# Editing a nanobody against a WIYLD domain-containing protein

The target is a WIYLD domain-containing protein from Glycine subgen. Soja.

Target sequence: MHGITHMDAALDAMRPLGFRTQLILRTVNELLDELLQVYGGNQGWCFIEEAYYKLLMEALLSKQQGSAEYKVGMELTK

Starting nanobody, numbered sequentially along the chain: QLQLVETGGGLVKPGGSLRLSCVVSGFSDLLALMAWVRQAPGKELEWVSSIMTDDHTTYYEDSVKGRFTISTDNAKNTLYLQMSSLKPEDTAVYYCARLEVGRTIRVYWGQGTQVTVSS

A model of the two together, with the target as the first chain:
Amino acid sequence: MHGITHMDAALDAMRPLGFRTQLILRTVNELLDELLQVYGGNQGWCFIEEAYYKLLMEALLSKQQGSAEYKVGMELTK
Amino acid sequence: QLQLVETGGGLVKPGGSLRLSCVVSGFSDLLALMAWVRQAPGKELEWVSSIMTDDHTTYYEDSVKGRFTISTDNAKNTLYLQMSSLKPEDTAVYYCARLEVGRTIRVYWGQGTQVTVSS
Repeated sequence: MHGITHMDAALDAMRPLGFRTQLILRTVNELLDELLQVYGGNQGWCFIEEAYYKLLMEALLSKQQGSAEYKVGMELTK
Repeated sequence: QLQLVETGGGLVKPGGSLRLSCVVSGFSDLLALMAWVRQAPGKELEWVSSIMTDDHTTYYEDSVKGRFTISTDNAKNTLYLQMSSLKPEDTAVYYCARLEVGRTIRVYWGQGTQVTVSS
């Protein structure tokens, strides 16, 4: 008995890829806010969900890689 | 910094055609969703069309489908809007917008180009 929200679906899609829940939530909200500037109305989720969450995954990768590279650059070589 | 400059606007008769260009200057290799957005006098911004910069998937607002075509030329860092079968209600300032997906999500806007469709 589960009404799947758009956010629930995004979490289910992104968490198995290794993204933390709070990062996903913040990134989705940031995307929705920026998409509202351009599209208005309820079209934000259409673009977030397009092509298997392409925009969301790229944003999450950029945020995580930037953070991880910064931390890894201080502690590890590679 | 990244800048967007629209050109190609002008006065055209109903049924006519125009091609708008948006030149993106500055470097970015980020995934982006580029858009045309228009504003008629005294009205709110209205999304017209969008394109993904990597696979070129296109999206259109219902009232322009079949009349407008969005495209890119990545070698020239240019976004186009080919407008055909123009109607007076297409009269507006047309803005180019770029939503970039990186560590932060950012939207860049051009200054706009006027399109006037009138007898």

Every structure and outcome described here is a computational prediction, not a measurement.

## Round 1

Val101→Arg and Ile105→Asn, both in the binder's CDR3, rank far worse than the starting design, which remains the running best. Originally, Val101 rests against target Leu55, Glu58 and Ala59, and Ile105 against target Glu30, Leu31, Glu34 and Ala59. The variant cannot be placed reliably on the target. Polar replacements plausibly suit this partly hydrophobic helical surface poorly, though their effects cannot be separated.

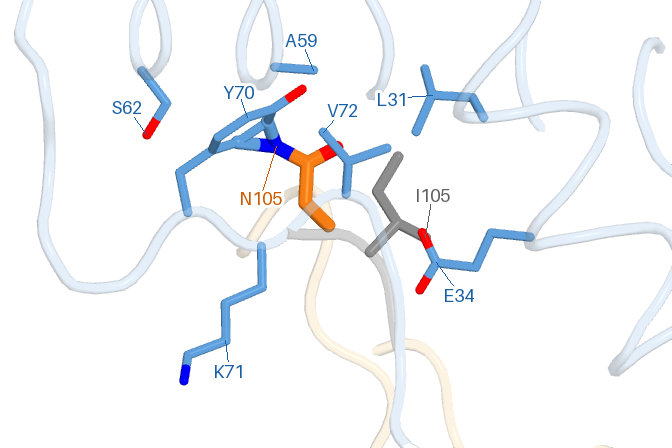
Ile105→Asn, with the old side chain gray, the new one orange, and target residues including Leu31, Glu34 and Ala59 blue. Throughout, dashed lines are the polar contacts of just the one model drawn; only those that persist from model to model count as bonds in the text.

## Round 2

With Leu31→Phe, Gly102→Tyr and Val107→Phe, the binder underperforms by a wide margin in silico, and the set is dropped. Beforehand, binder Leu31 meets target Lys54, Leu55 and Glu58, Gly102 grazes the target around Ser62, and Val107 meets target Glu34 and Val38. The variant's placement is uncertain, so contacts cannot show whether one ring or the combination is responsible.

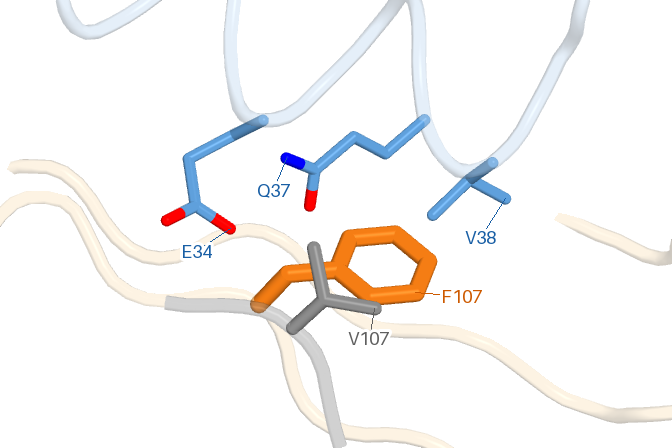
Val107→Phe beside target Glu34, Gln37 and Val38.

## Round 3

Met52→Phe, Thr53→Ile and Gly102→Tyr together rank better, giving a new running best. In CDR2, Phe52 keeps methionine's contact with target Leu55 and exchanges Lys54 for Glu50. Tyr102 settles against target Ser62, which glycine only skimmed, while position 53 makes no consistent contact either way.

Binder Val107 gains a backbone hydrogen bond to target Glu34, while those from Arg103 and Ile105 to target Lys63 and Glu30 disappear. Broader aromatic packing may explain the improvement, but no single edit can take the credit.

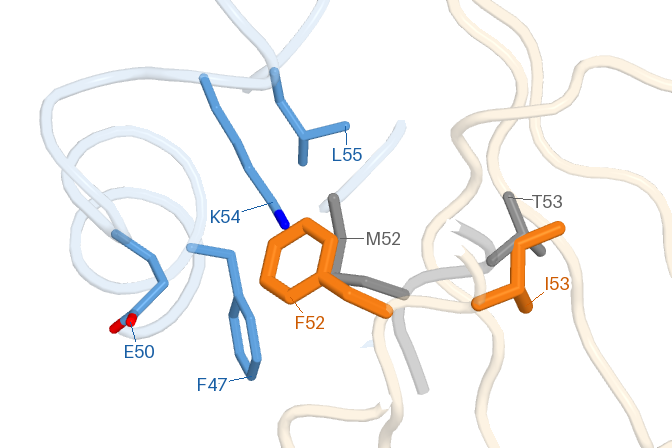
Met52→Phe and Thr53→Ile with target Phe47, Glu50, Lys54 and Leu55.

## Round 4

The pair Ser50→Trp and Val107→Tyr ranks far below the running best and is discarded. Binder Ser50 had hydrogen-bonded to target Tyr39 and touched Phe47, while Val107 lay against target Glu34 and Val38. No dependable pose emerges afterward. Tryptophan may be too bulky for serine's place beside the target's rings, although the tyrosine could also contribute.

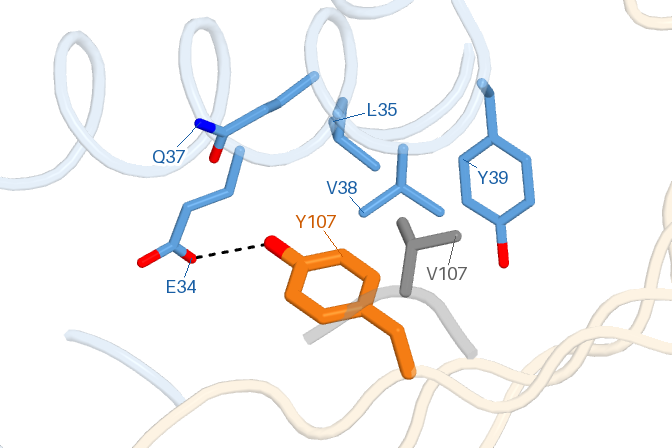
Val107→Tyr near target Glu34, Leu35, Val38 and Tyr39.

## Round 5

Tyr59→Arg, in CDR2, ranks worse and is not kept. Tyrosine lies against target Phe47 and Glu50 and hydrogen-bonds to the latter. Arginine reaches target Cys46 and Phe47 and forms a salt bridge with Glu50. The result suggests that pairing charges here does not make up for losing an aromatic ring beside Phe47.

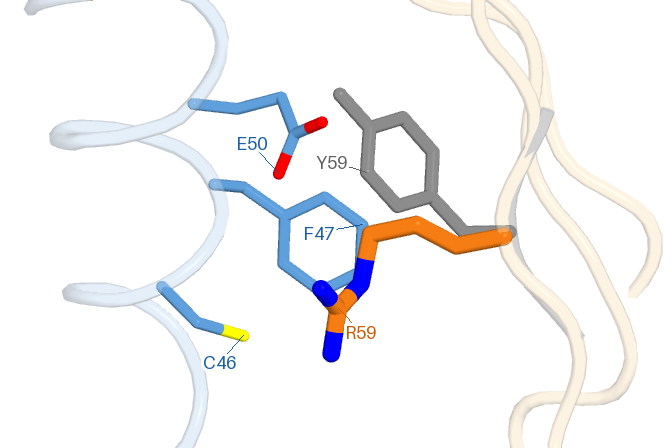
Tyr59→Arg with target Cys46, Phe47 and Glu50, the old binder overlaid on the new pose.

## Round 6

Combining Leu33→Phe, Ser50→Phe and Leu99→Phe gives a far worse ranking, so the running best stands. Binder Leu33 and Ser50 had both engaged target Tyr39 and Phe47, and Leu99 had met target Leu35 and Leu55. The variant has no trustworthy pose to inspect. Overcrowding is a reasonable inference, since even a hydrophobic patch has limited room for rigid rings.

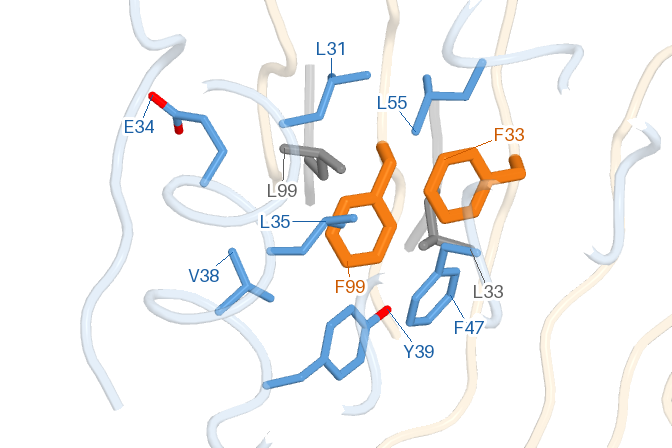
Leu33→Phe and Leu99→Phe with target residues including Leu35, Tyr39, Phe47 and Leu55.

## Round 7

Phe52→Tyr, Arg103→Lys and Val107→Leu underperform heavily in silico and are left behind. In the running best, Phe52 touches target Glu50 and Leu55, and the backbones of Arg103 and Val107 hydrogen-bond to target Ser62 and Glu34, respectively. Each edit looks conservative, yet together they leave the binder's position unresolved. The contacts do not identify a cause.

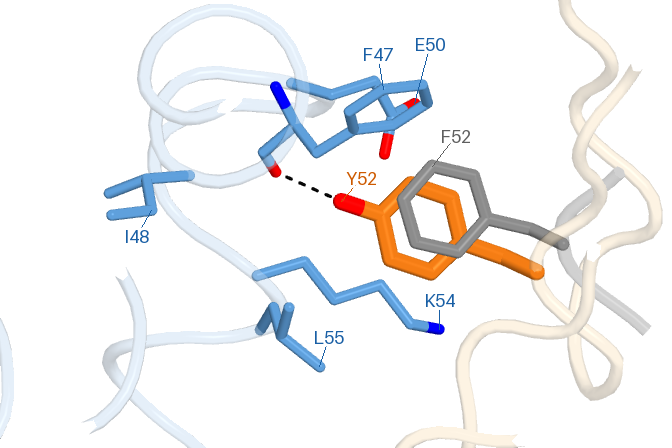
Phe52→Tyr near target Phe47, Glu50, Lys54 and Leu55.

## Round 8

Arg103→Glu ranks about level with the running best, which keeps arginine. Both residues hydrogen-bond to target Ser62 through the backbone, which may be why reversing the charge matters so little. A new contact between binder Trp47 and target Gln43 brings no evident advantage.

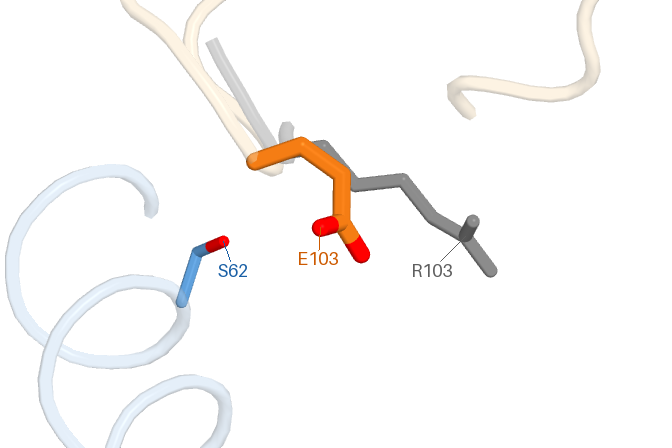
Arg103→Glu beside target Ser62.

## Round 9

After Tyr59→Ile the design ranks worse, so tyrosine stays. Isoleucine still touches target Phe47 and Glu50, but its side chain cannot hydrogen-bond. Elsewhere, binder Trp47 picks up target Phe47 and Val101 loses target Leu55. Together with round 5, this suggests that the position benefits from having both a ring and a hydrogen-bond donor.

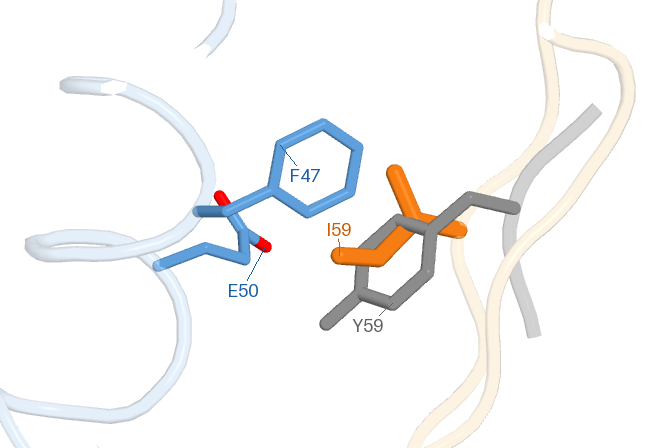
Tyr59→Ile with target Phe47 and Glu50.

## Round 10

Leu31→Phe and Asp55→His outperform the running best in silico, and both are carried forward. In CDR1, Phe31 retains leucine's contacts with target Lys54 and Glu58 and adds Leu55. His55 trades aspartate's salt bridge with target Lys54 for a hydrogen bond to target Glu50.

Binder Phe52 also gains target Phe47, while Tyr59 and Val101 lose their packing against target Glu50 and Leu55, respectively. The new phenyl ring may cover the helix more fully, including the carbon stems of its charged residues, but neither edit is tested alone.

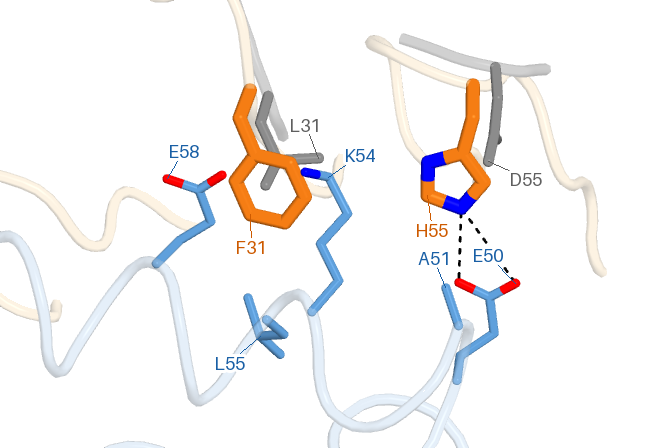
Leu31→Phe and Asp55→His with target Glu50, Lys54, Leu55 and Glu58.

## Round 11

Ser50→Met ranks worse, leaving the running best unchanged. Methionine keeps serine's contacts with target Tyr39 and Phe47 and extends to Val38, but gives up the hydrogen bond to Tyr39. Binder Tyr102 also loses its hydrogen bond and packing with target Glu58. Extra hydrophobic surface appears to be a poor exchange for a small, well-placed hydroxyl.

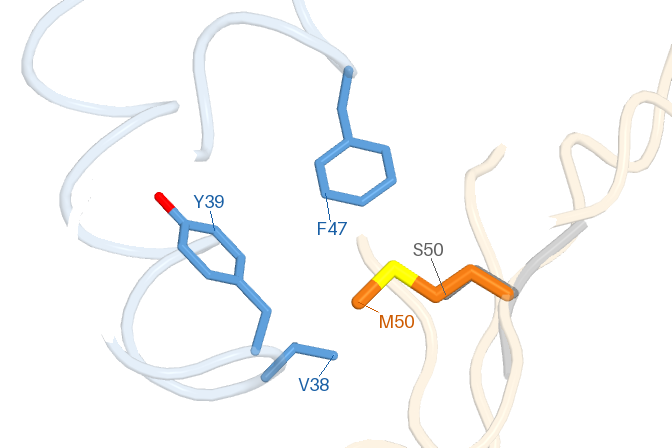
Ser50→Met beside target Val38, Tyr39 and Phe47.

## Round 12

A variant carrying Gly26→Asp, Phe31→Asp and Ser50→Ile ranks far worse and is set aside. Binder Gly26 had no regular partner, Phe31 covered target Lys54, Leu55 and Glu58, and Ser50 hydrogen-bonded to target Tyr39. The new complex is too uncertain to interpret. An acid near target Glu58 and the missing serine hydroxyl are both plausible liabilities.

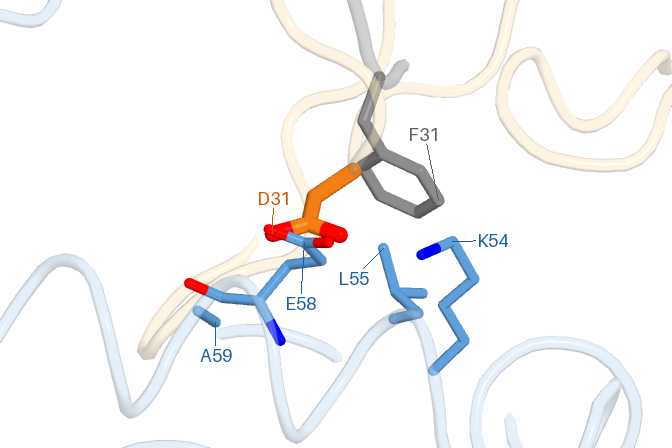
Phe31→Asp with target Lys54, Leu55, Glu58 and Ala59, the variant overlaid on the earlier design's pose.

## Round 13

His55→Asp, His56→Gly and Tyr102→Gly underperform markedly in silico, and none is retained. Asp55 recovers the salt bridge with target Lys54 in place of the hydrogen bond to Glu50. Gly102 loses tyrosine's hydrogen bond and packing with target Glu58 and only brushes Ser62. Position 56 has no lasting contact in either form.

Binder Phe52 and Tyr59 also lose target Phe47, though new contacts appear elsewhere. The result fits a useful role for His55 or Tyr102, but added flexibility from Gly56 could matter too.

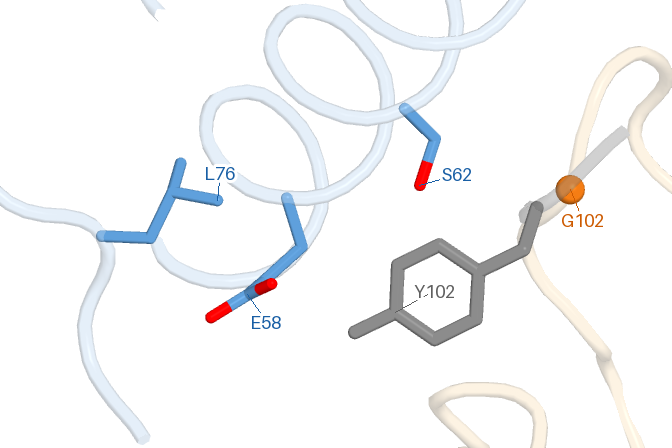
Tyr102→Gly with target Glu58, Ser62 and Leu76.

## Round 14

With Ala97→Gly and Val101→Tyr, the ranking is far worse and the running best holds. Position 97 loses only a marginal contact with target Val38. Tyr101 keeps valine's contacts with target Glu58 and Ala59, adding Leu55 and a backbone hydrogen bond to Ser62. However, binder Tyr102 loses its hold on target Glu58. The larger residue may gain contacts at its neighbor's expense, or the glycine may loosen the base of CDR3.

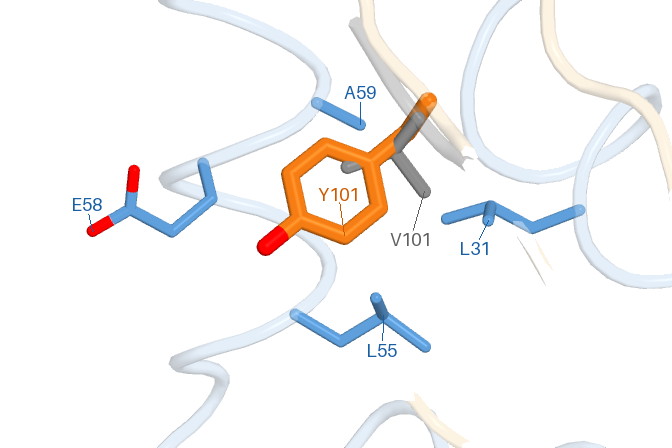
Val101→Tyr near target Leu31, Leu55, Glu58 and Ala59.

## Round 15

Gly26→Leu leaves the ranking essentially unchanged and is not adopted. Neither residue makes a persistent contact with the target, so the added side chain in CDR1 apparently has nothing to engage.

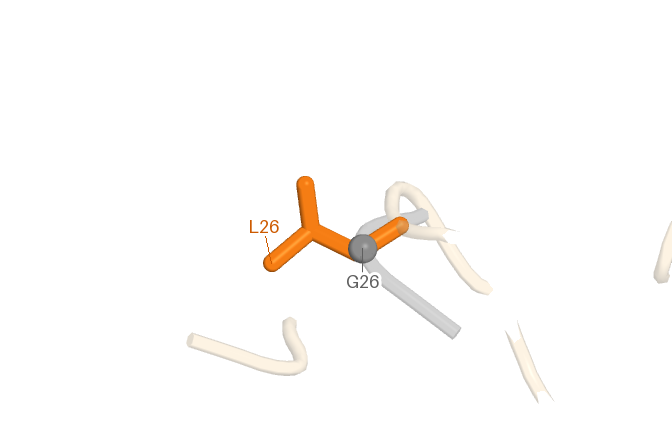
Gly26→Leu, with no target residue close enough to draw.

## Round 16

Arg103→Tyr roughly ties with the running best, and arginine stays. Both residues make only glancing contact with target Ser62. As in round 8, the side chain at this position seems to contribute little.

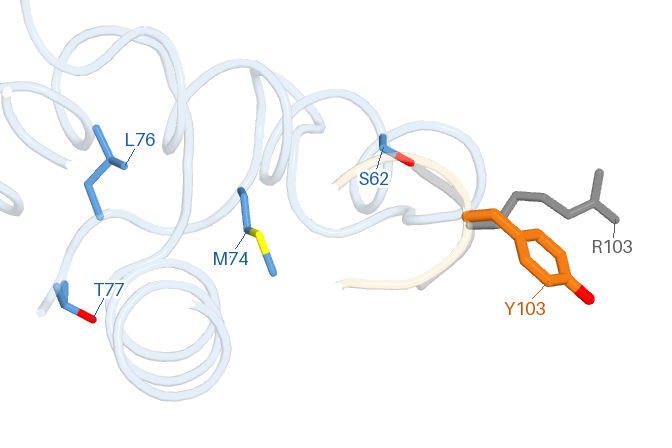
Arg103→Tyr with target Ser62, Met74, Leu76 and Thr77.

## Round 17

Val107→Phe on its own ranks better and joins the running best. Phenylalanine preserves the backbone hydrogen bond to target Glu34 and the packing against Glu34 and Val38, while also reaching Leu35. Binder Leu99 gives up target Leu35, and Trp109 loses target Gln37. The ring may fit this helical surface more fully than valine. The same edit appeared in round 2, so that setback probably reflects the combination and its surrounding sequence.

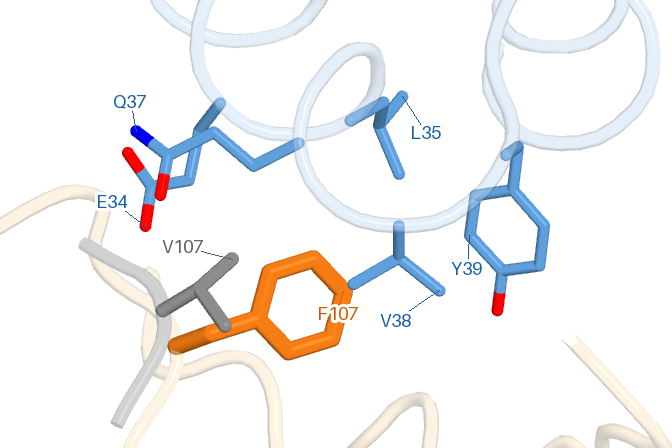
Val107→Phe beside target Glu34, Leu35, Val38 and Tyr39.

## Round 18

Phe31→Trp underperforms the running best in silico and is not taken forward. Where phenylalanine spans target Lys54, Leu55 and Glu58, tryptophan touches only Lys54. A backbone hydrogen bond to target Ser62 also shifts from binder Tyr102 to Arg103. The larger ring seems unable to lie along the helix in the same way.

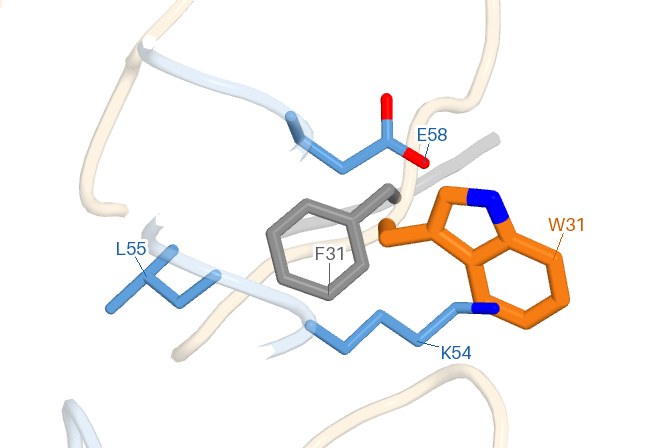
Phe31→Trp with target Lys54, Leu55 and Glu58.

## The final design

The overall best comes from round 17 and ranks far better than the start, with a confidently predicted interface. It carries Leu31→Phe, Met52→Phe, Thr53→Ile, Asp55→His, Gly102→Tyr and Val107→Phe.

Final sequence: QLQLVETGGGLVKPGGSLRLSCVVSGFSDLFALMAWVRQAPGKELEWVSSIFIDHHTTYYEDSVKGRFTISTDNAKNTLYLQMSSLKPEDTAVYYCARLEVYRTIRFYWGQGTQVTVSS

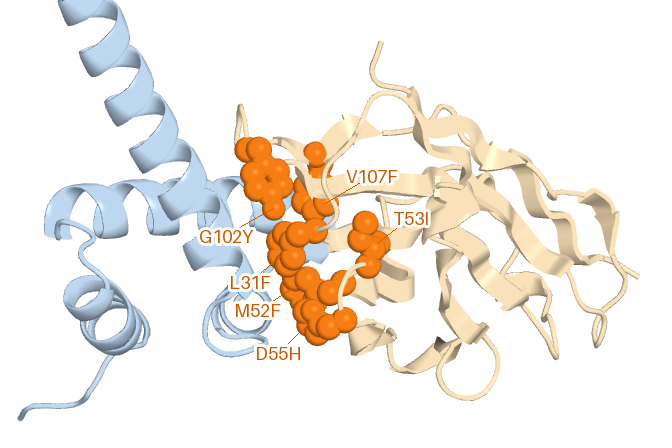
The whole final complex, with the target pale blue, the binder pale orange, and side chains that differ from the start as orange spheres.

## What this target wants from a binder

The predictions favor hydrophobic side chains of suitable size along the target's helices. Phenylalanine at binder position 31 covers target Lys54, Leu55 and Glu58, and another at 107 covers target Glu34, Leu35 and Val38. Aliphatic residues complete this surface: Leu99 meets target Leu55, Val101 meets target Glu58 and Ala59, and Ile105 meets target Glu30, Leu31 and Glu34. Binder Leu33, Trp47, Phe52 and Trp109 share the patch formed by target Val38, Tyr39 and Phe47.

The favored designs also place hydrogen bonds around this packing. A small serine at binder position 50 serves target Tyr39, binder His55, Thr57 and Tyr59 engage target Glu50, and binder Tyr102 engages target Glu58 and Ser62. Single edits support Phe31, Ser50, Tyr59 and Phe107 over the alternatives tried alone, whereas support for Phe52, His55 and Tyr102 comes only from combinations. Binder positions 26 and 103 show little effect when edited singly.

The predictions argue against enlarging binder Ser50, replacing Tyr59 with a charged or aliphatic residue, and putting tryptophan at 31. Less directly, they disfavor polar or bulky replacements at 101 and a polar one at 105. Added aromatic bulk is best judged in context: the edits that rank far worse together in round 2 all appear in the final design, alongside an altered CDR2.